# Side-chain swaps in a minibinder against a NYN domain protein

The target is a NYN domain-containing protein, or possibly one domain of it, from an unclassified virus of the Caudoviricetes. Its site lies mostly on β-strands and offers basic, small polar and hydrophobic side chains.

Target sequence: MKDYINTSHGNAVIERPREDAQNARVYVSLDSDLAILMPQVERLARERGVISILIETRTTRLEIPSLTELGYTYVRSKPNNKVLMAKILK

The starting binder is a helical, 88-residue minibinder: MTEEEEEELDEAALSALEVQRDVGGETGFEDLTEEQREEFARRVFSSKLDPKFLRMAARSLVETHVENGDTREEFLAIIDRADEERRQ

The two are predicted to dock like this:
């Protein structure tokens, strides 16, 4: 199941394995304004019954500090300079 | 690790984070009390997910977020003991 958010501040996809899944992966477009985009992503995710978000980003991008300020927690490093971050919405 | 195993580890990590949020609220891993750390470990291993990945995920979160060495080792020991006890 995929839900799309397309704005002038960036684009995102909310991916769930099933319609009733409570865990979602979120993908954001390059150069998104996360402070504006992510609250909208989280609002739609809550409307879909999502209580937790996983987002993958690269260590070479400024997105890690922005996501941390938005309440995302570092989870683990992955190959190819990627990091996994997560937020519990509740 | 295979892609399936990575997804399972990611799911275990989310599960552990949900537990930490339920146990400590806004208190981070570093500042949990001993009682909260024990409750965290007990709840983590109550999950239906594969305990191999639950242990890996919980240990990784503690190693990442607990800077004090003595606190970190004590917390890791609590997690390891909870895993061992559930096997009995």
């Amino acid at each position: 199941m995929k839900d799309y958010i397309n704005t002038s501040h960036g684009n995102a996809v909310i991916e769930r394995p099933r319609e009733d899944a409570q865990n979602a992966r979120v993908y954001v477009s390059l150069d998104s304004d996360l402070a504006i985009l992510m609250p909208q992503v989280e609002r739609l995710a809550r409307e879909r019954g999502v209580i937790s978000i996983l987002i993958e980003t690269r260590t070479t991008r400024l997105e890690i500090p922005s996501l941390t300020e938005l309440g995302y927690t570092y989870v683990r490093s992955k190959p190819n300079n990627k990091v996994l971050m997560a937020k519990i919405l509740k | 690790m295979t892609e399936e195993e990575e997804e399972e580890l990611d799911e275990a990590a989310l599960s552990a984070l949900e537990v930490q949020r339920d146990v400590g609220g806004e208190t981070g891993f570093e500042d949990l009390t001993e009682e909260q750390r024990e409750e965290f470990a007990r709840r983590v291993f109550s999950s239906k997910l594969d305990p191999k990945f639950l242990r890996m995920a919980a240990r990784s979160l503690v190693e990442t977020h607990v800077e004090n060495g003595d606190t970190r080792e004590e917390f890791l020991a609590i997690i390891d003991r909870a895993d061992e006890e559930r096997r009995q």

At the outset, the binder's first helix meets target residues including Arg25, Leu54, Arg76 and Ile88, while its third helix lies against the target's Thr73 and Tyr74. All structures and binding outcomes here are computed predictions, not laboratory measurements. Every swap is made in the binder, and each design is built on and compared with the baseline, the best design so far.

## Threonine in place of Glu6, glutamate in place of Asp10

What follows from changing these acidic residues in the first helix? Predicted binding is much weaker. In the baseline, Asp10 forms salt bridges with the target's Arg25, Arg76 and Lys78, while Glu6 only grazes the surface. The new design has no reliable pose. Glutamate may be too long for this basic cluster, but either swap could be responsible.

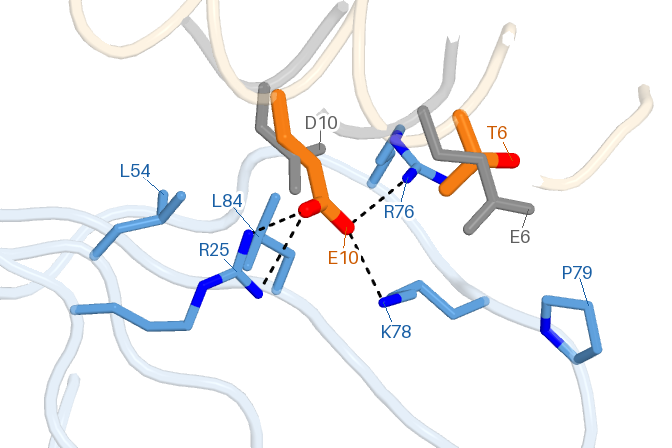
Threonine in place of Glu6 and glutamate in place of Asp10, with old side chains gray, new ones orange, and target residues including Arg25, Arg76 and Lys78 blue. Dashes in these pictures mark polar contacts in a single prediction; the discussion ignores those that don't recur across predictions.

## Valine in place of Leu14

How does a smaller hydrophobic residue fare midway along the first helix? It ranks far better, and this design becomes the baseline. Leucine rests against the target's Asn23, Ser52 and Leu54, whereas valine touches only Leu54. Elsewhere, binder Glu6 gains a salt bridge to target Arg76, and binder Glu18 a hydrogen bond to target Ser52. Binder Arg21 moves its hydrogen bond from the target's Ile88 backbone to Thr73. The shorter side chain may let the whole helix settle differently.

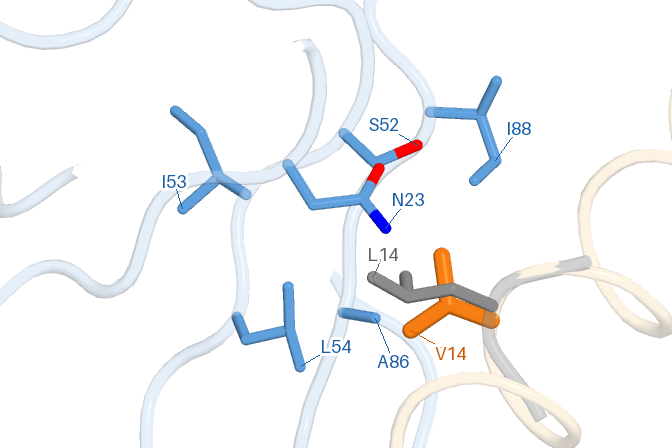
Valine in place of Leu14, with target Asn23, Ser52 and Leu54.

## Aspartate in place of His65

What does an acid do at this position in the third helix? The swap is computed to be highly unfavorable. His65 lies against the target's Thr73 and Tyr74 and hydrogen-bonds to the Tyr74 backbone. With aspartate, the binder cannot be placed with confidence. Aspartate lacks the ring and normally cannot donate a side-chain hydrogen bond, so it probably suits this strand poorly.

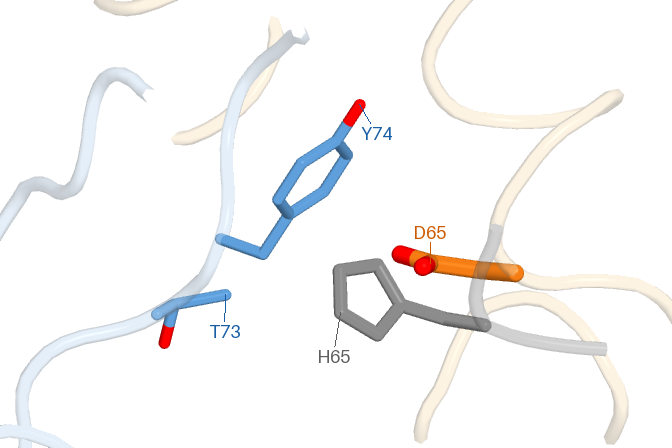
Aspartate in place of His65, with target Thr73 and Tyr74.

## Alanine in place of Leu17

What happens when this first-helix leucine shrinks to alanine? Predicted binding is sharply reduced. Leu17 nestles against the target's Thr73, Ala86 and Ile88, and no dependable pose emerges for the alanine design. A methyl group is probably too small to cover that largely nonpolar patch.

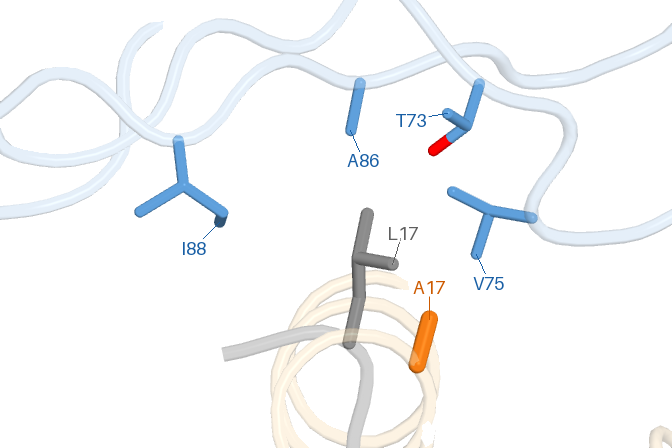
Alanine in place of Leu17, with target Thr73, Ala86 and Ile88.

## Asparagine in place of His65

How does a neutral amide compare with histidine? It ranks worse. Asparagine keeps the hydrogen bond to the target's Tyr74 backbone but gives up the packing against Thr73 and Tyr74. Salt bridges also rearrange, with binder Asp10 losing target Lys78. The drop is milder than with aspartate, which suggests that both the hydrogen bond and the ring contribute.

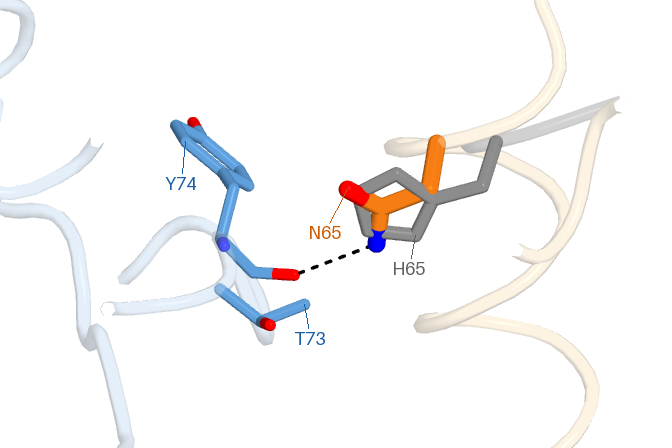
Asparagine in place of His65, with target Thr73 and Tyr74.

## Glutamine in place of Leu9, glutamate in place of Asp10, valine in place of Leu17

What do these first-helix swaps do together? They are predicted to impair binding severely. They alter Leu9, which leans on target Arg76, along with the salt-bridging aspartate and the leucine covering target Ala86 and Ile88. No trustworthy pose results, so blame cannot be divided, although glutamate at position 10 again appears in a poorly ranked design.

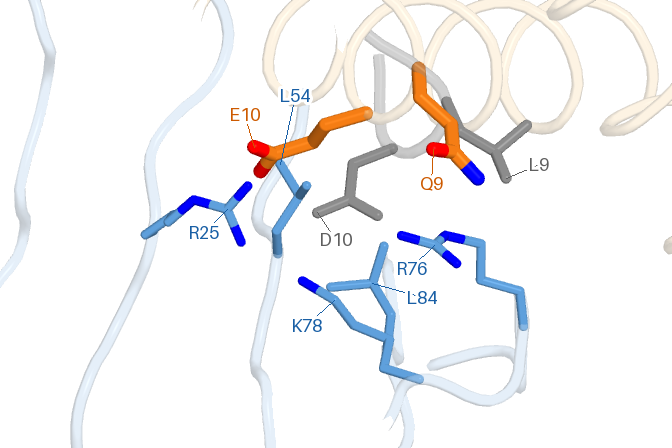
Glutamate in place of Asp10 and glutamine in place of Leu9, laid onto the earlier design's pose, with target Arg25, Arg76 and Lys78.

## Isoleucine in place of Val14

What difference does an extra carbon make here? Predicted binding is weaker. Valine contacts the target's Leu54, while isoleucine meets Ser52 and Ile88 instead. Since leucine also ranks below valine, despite reaching Leu54, small size seems the likelier advantage at this position.

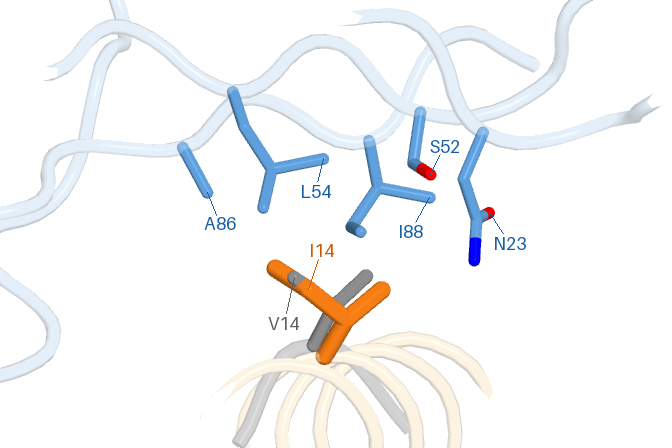
Isoleucine in place of Val14, with target Ser52, Leu54 and Ile88.

## Serine in place of Glu6, glycine in place of Ala13, lysine in place of Arg21

How does the first helix respond to these smaller residues? Predicted binding is improved, and all three swaps enter the baseline. Serine trades glutamate's salt bridge with target Arg76 for a hydrogen bond, and its backbone still bonds to that residue. Gly13, like alanine, only brushes target Val75. Lys21 makes no stable contact here, whereas arginine reaches target Thr73 and Ile88. These contacts do not readily explain the gain, and no single swap can take the credit.

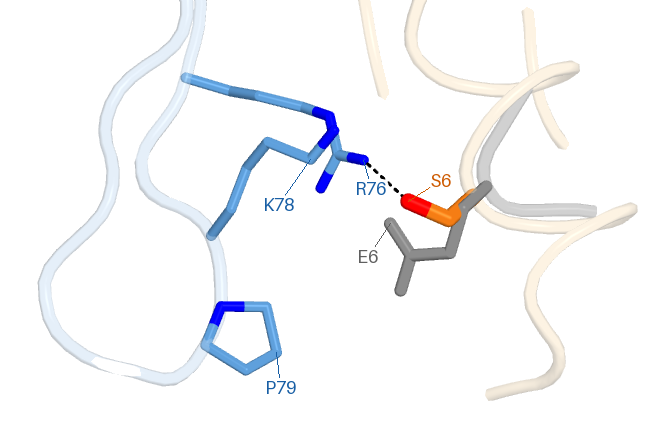
Serine in place of Glu6, with target Arg76, Lys78 and Pro79.

## Lysine in place of Leu61

What comes of a positive charge at this third-helix position? The design ranks far worse. Lysine retains leucine's contact with target Val75 and adds hydrogen bonds to the target backbone at Tyr74 and Val75. However, binder His65 loses its hold on Tyr74, and binder Leu17 leaves target Ala86. The new bonds may displace more valuable interactions.

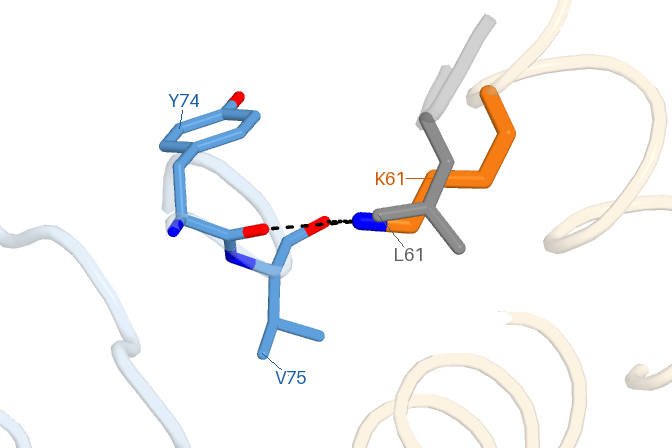
Lysine in place of Leu61, with target Tyr74 and Val75.

## Glutamine in place of Leu17

How does a polar residue of similar size compare with leucine? Predicted binding is much weaker. Glutamine hydrogen-bonds to the target's Thr73 and Tyr74 backbone, but leucine's packing against Thr73, Ala86 and Ile88 disappears. Binder His65 also loses its bond to that backbone. Glutamine plausibly both uncovers a nonpolar patch and competes with the histidine.

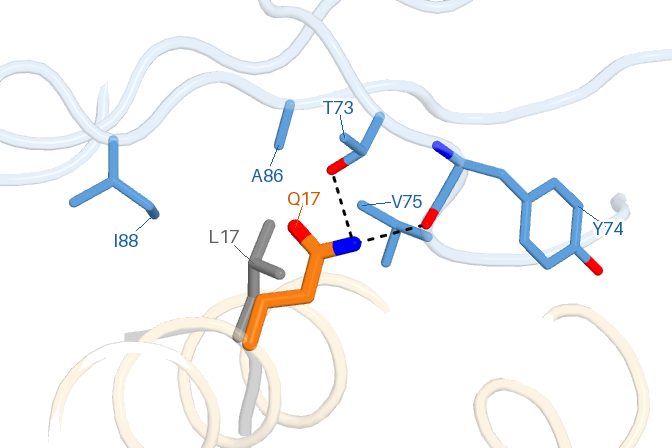
Glutamine in place of Leu17, with target Thr73, Tyr74, Ala86 and Ile88.

## Aspartate in place of Ser6, glutamine in place of Asp10, valine in place of Leu17

What if the negative charge moves a helical turn while position 17 shortens? The combination is computed to be strongly unfavorable. In the baseline, Ser6 bonds to target Arg76, Asp10 pairs with the basic cluster, and Leu17 covers the nonpolar patch. The new design yields no convincing pose. Neutral glutamine cannot form Asp10's salt bridges, a plausible cause that is not separated from the other swaps.

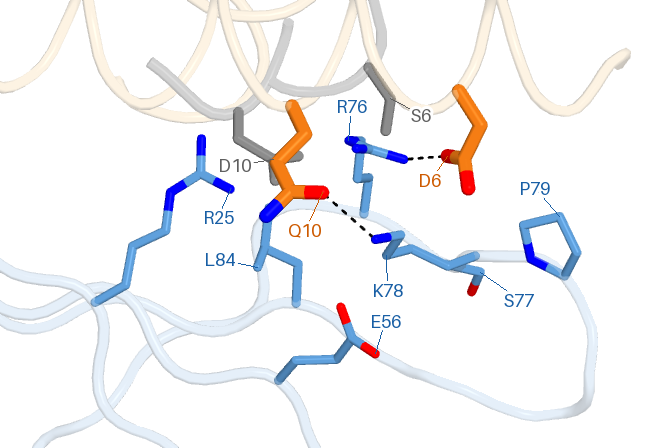
Glutamine in place of Asp10 and aspartate in place of Ser6, with target Arg25, Arg76 and Lys78.

## Glutamine in place of Val14, isoleucine in place of Leu17

How do an amide and a leucine isomer fare on neighboring turns? Predicted binding is greatly reduced. Gln14 keeps valine's contact with target Leu54, reaches Asn23 and hydrogen-bonds to Ser52, while Ile17 touches the same target residues as leucine. The contacts alone do not explain the loss, though it fits a preference for a small residue at position 14.

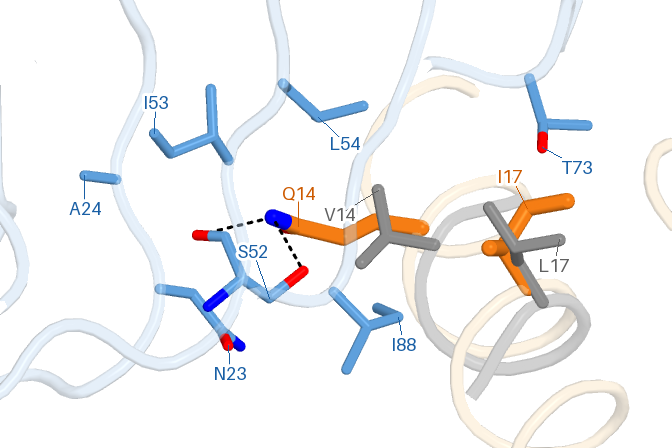
Glutamine in place of Val14 and isoleucine in place of Leu17, with target Asn23, Ser52, Leu54 and Thr73.

## Histidine in place of Glu18, glycine in place of Thr64

What results from adding a ring to the first helix and removing a side chain from the third? The pair is predicted to improve binding, and both swaps join the baseline. His18 preserves glutamate's hydrogen bond to target Ser52 and contact with Ile88, and also reaches Ile51. Gly64 largely gives up threonine's contact with target Tyr74, while neighboring His65 gains a hydrogen bond to target Thr73. Broader packing at position 18 or more room for His65 could account for the gain.

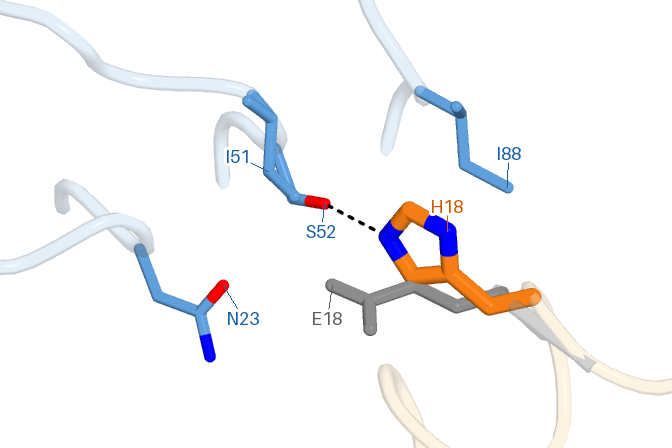
Histidine in place of Glu18, with target Ile51, Ser52 and Ile88.

## Glutamine in place of Ser6, glutamate in place of Ser60, tyrosine in place of His65

What do larger side chains on both helices bring? This design ranks far worse. Gln6 still bonds to target Arg76, and Glu60 engages target Tyr74, Arg76 and Ser77, where serine scarcely reaches the strand. Tyr65 keeps histidine's contacts with Tyr74 but loses the bond to target Thr73, which binder Leu17 also leaves. Disruption around Thr73 may outweigh the additions, though no swap is isolated.

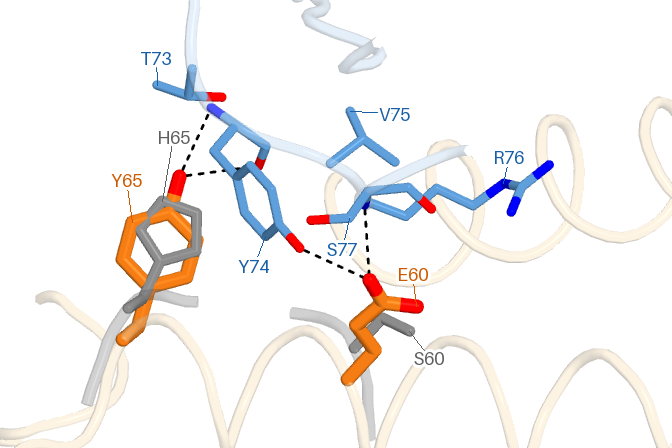
Glutamate in place of Ser60 and tyrosine in place of His65, with target Thr73 through Ser77.

## Isoleucine in place of His18, valine in place of His65

What happens when both histidines become aliphatic? Predicted binding is far weaker. Ile18 still touches target Ile88 but loses Ile51 and the bond to Ser52. Val65 only skims target Tyr74, without histidine's hydrogen bonds. Either loss could matter, since neither replacement can combine packing with side-chain hydrogen bonding.

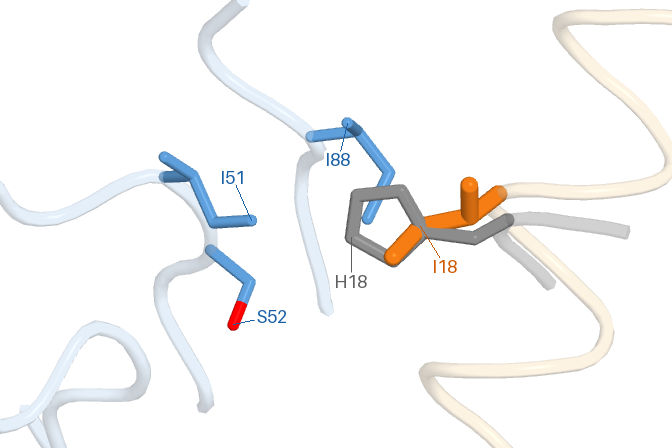
Isoleucine in place of His18, with target Ile51, Ser52 and Ile88.

## Tyrosine in place of Glu7, isoleucine in place of Val14

How does isoleucine fare alongside a new aromatic residue in the first helix? Predicted binding is essentially unchanged, and the baseline stays. Tyr7 rests on target Arg25, which glutamate hardly reaches. Position 14 shifts from target Leu54 to Ser52, and binder Glu11 gains a hydrogen bond to target Asn23. The added contacts may offset isoleucine's cost, but the baseline has also changed since that swap was tried alone.

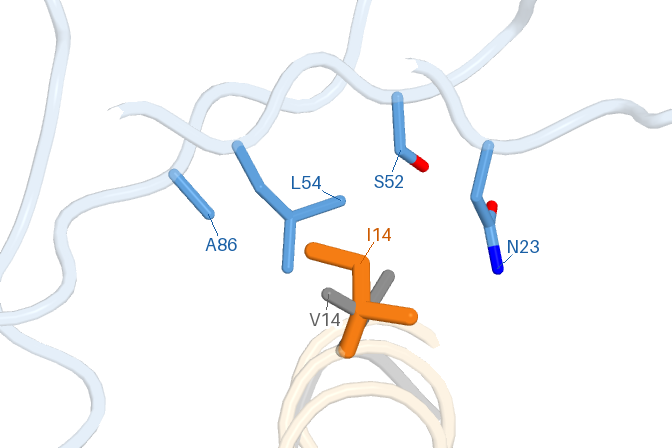
Isoleucine in place of Val14, with target Asn23, Ser52 and Leu54.

## Aspartate in place of Glu11, isoleucine in place of Leu17

What do a shorter acid and a shifted branch point do in the first helix? Together they are computed to be unfavorable. Asp11 turns a glancing contact with target Asn23 into a hydrogen bond, and Ile17 touches target Ile88 as well as Thr73. These contacts leave the decline unexplained. Isoleucine's lower helix propensity is one possibility, but aspartate is also a poorer helix former than glutamate.

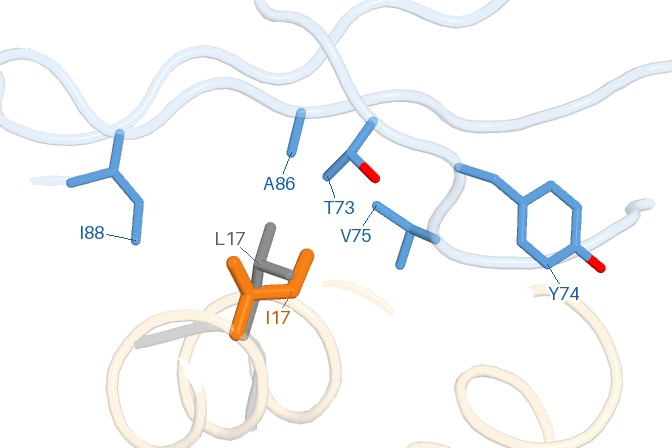
Isoleucine in place of Leu17, with target Thr73 and Ile88.

## What this target wants from a binder

The best design is the baseline formed by adding histidine in place of Glu18 and glycine in place of Thr64. It also carries Ser6, Gly13, Val14 and Lys21, ranks far better than the start, and has a confidently predicted interface.

Its sequence: MTEEESEELDEAGVSALHVQKDVGGETGFEDLTEEQREEFARRVFSSKLDPKFLRMAARSLVEGHVENGDTREEFLAIIDRADEERRQ

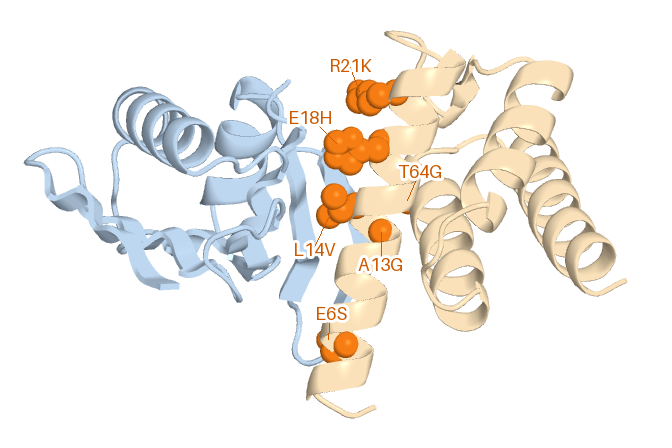
The whole final complex, with the target pale blue, the binder pale orange, and side chains that differ from the start as orange spheres.

On the binder's first helix, the predictions favor a small hydrophobic valine at position 14, against target Leu54, and leucine at 17, near target Thr73. They are consistent with keeping aspartate at 10, facing target Arg25, Arg76 and Lys78, although it is never swapped alone. Binder Ser6 and Leu9 also engage Arg76. Histidine at 18, adopted together with Gly64, combines a bond to target Ser52 with packing against Ile51 and Ile88, and binder Lys21 also touches Ile88 in the final model.

On the third helix, the predictions favor leucine over lysine at 61, against target Val75, and histidine at 65, whose ring both packs and hydrogen-bonds along the target's Thr73 and Tyr74.

They generally disfavor extra bulk at 14, a tiny or polar residue at 17, and any of the tested replacements for His65. New hydrogen bonds that cost His65 its bond to the target backbone also go with much weaker predicted binding, so each added contact should be weighed against what it displaces.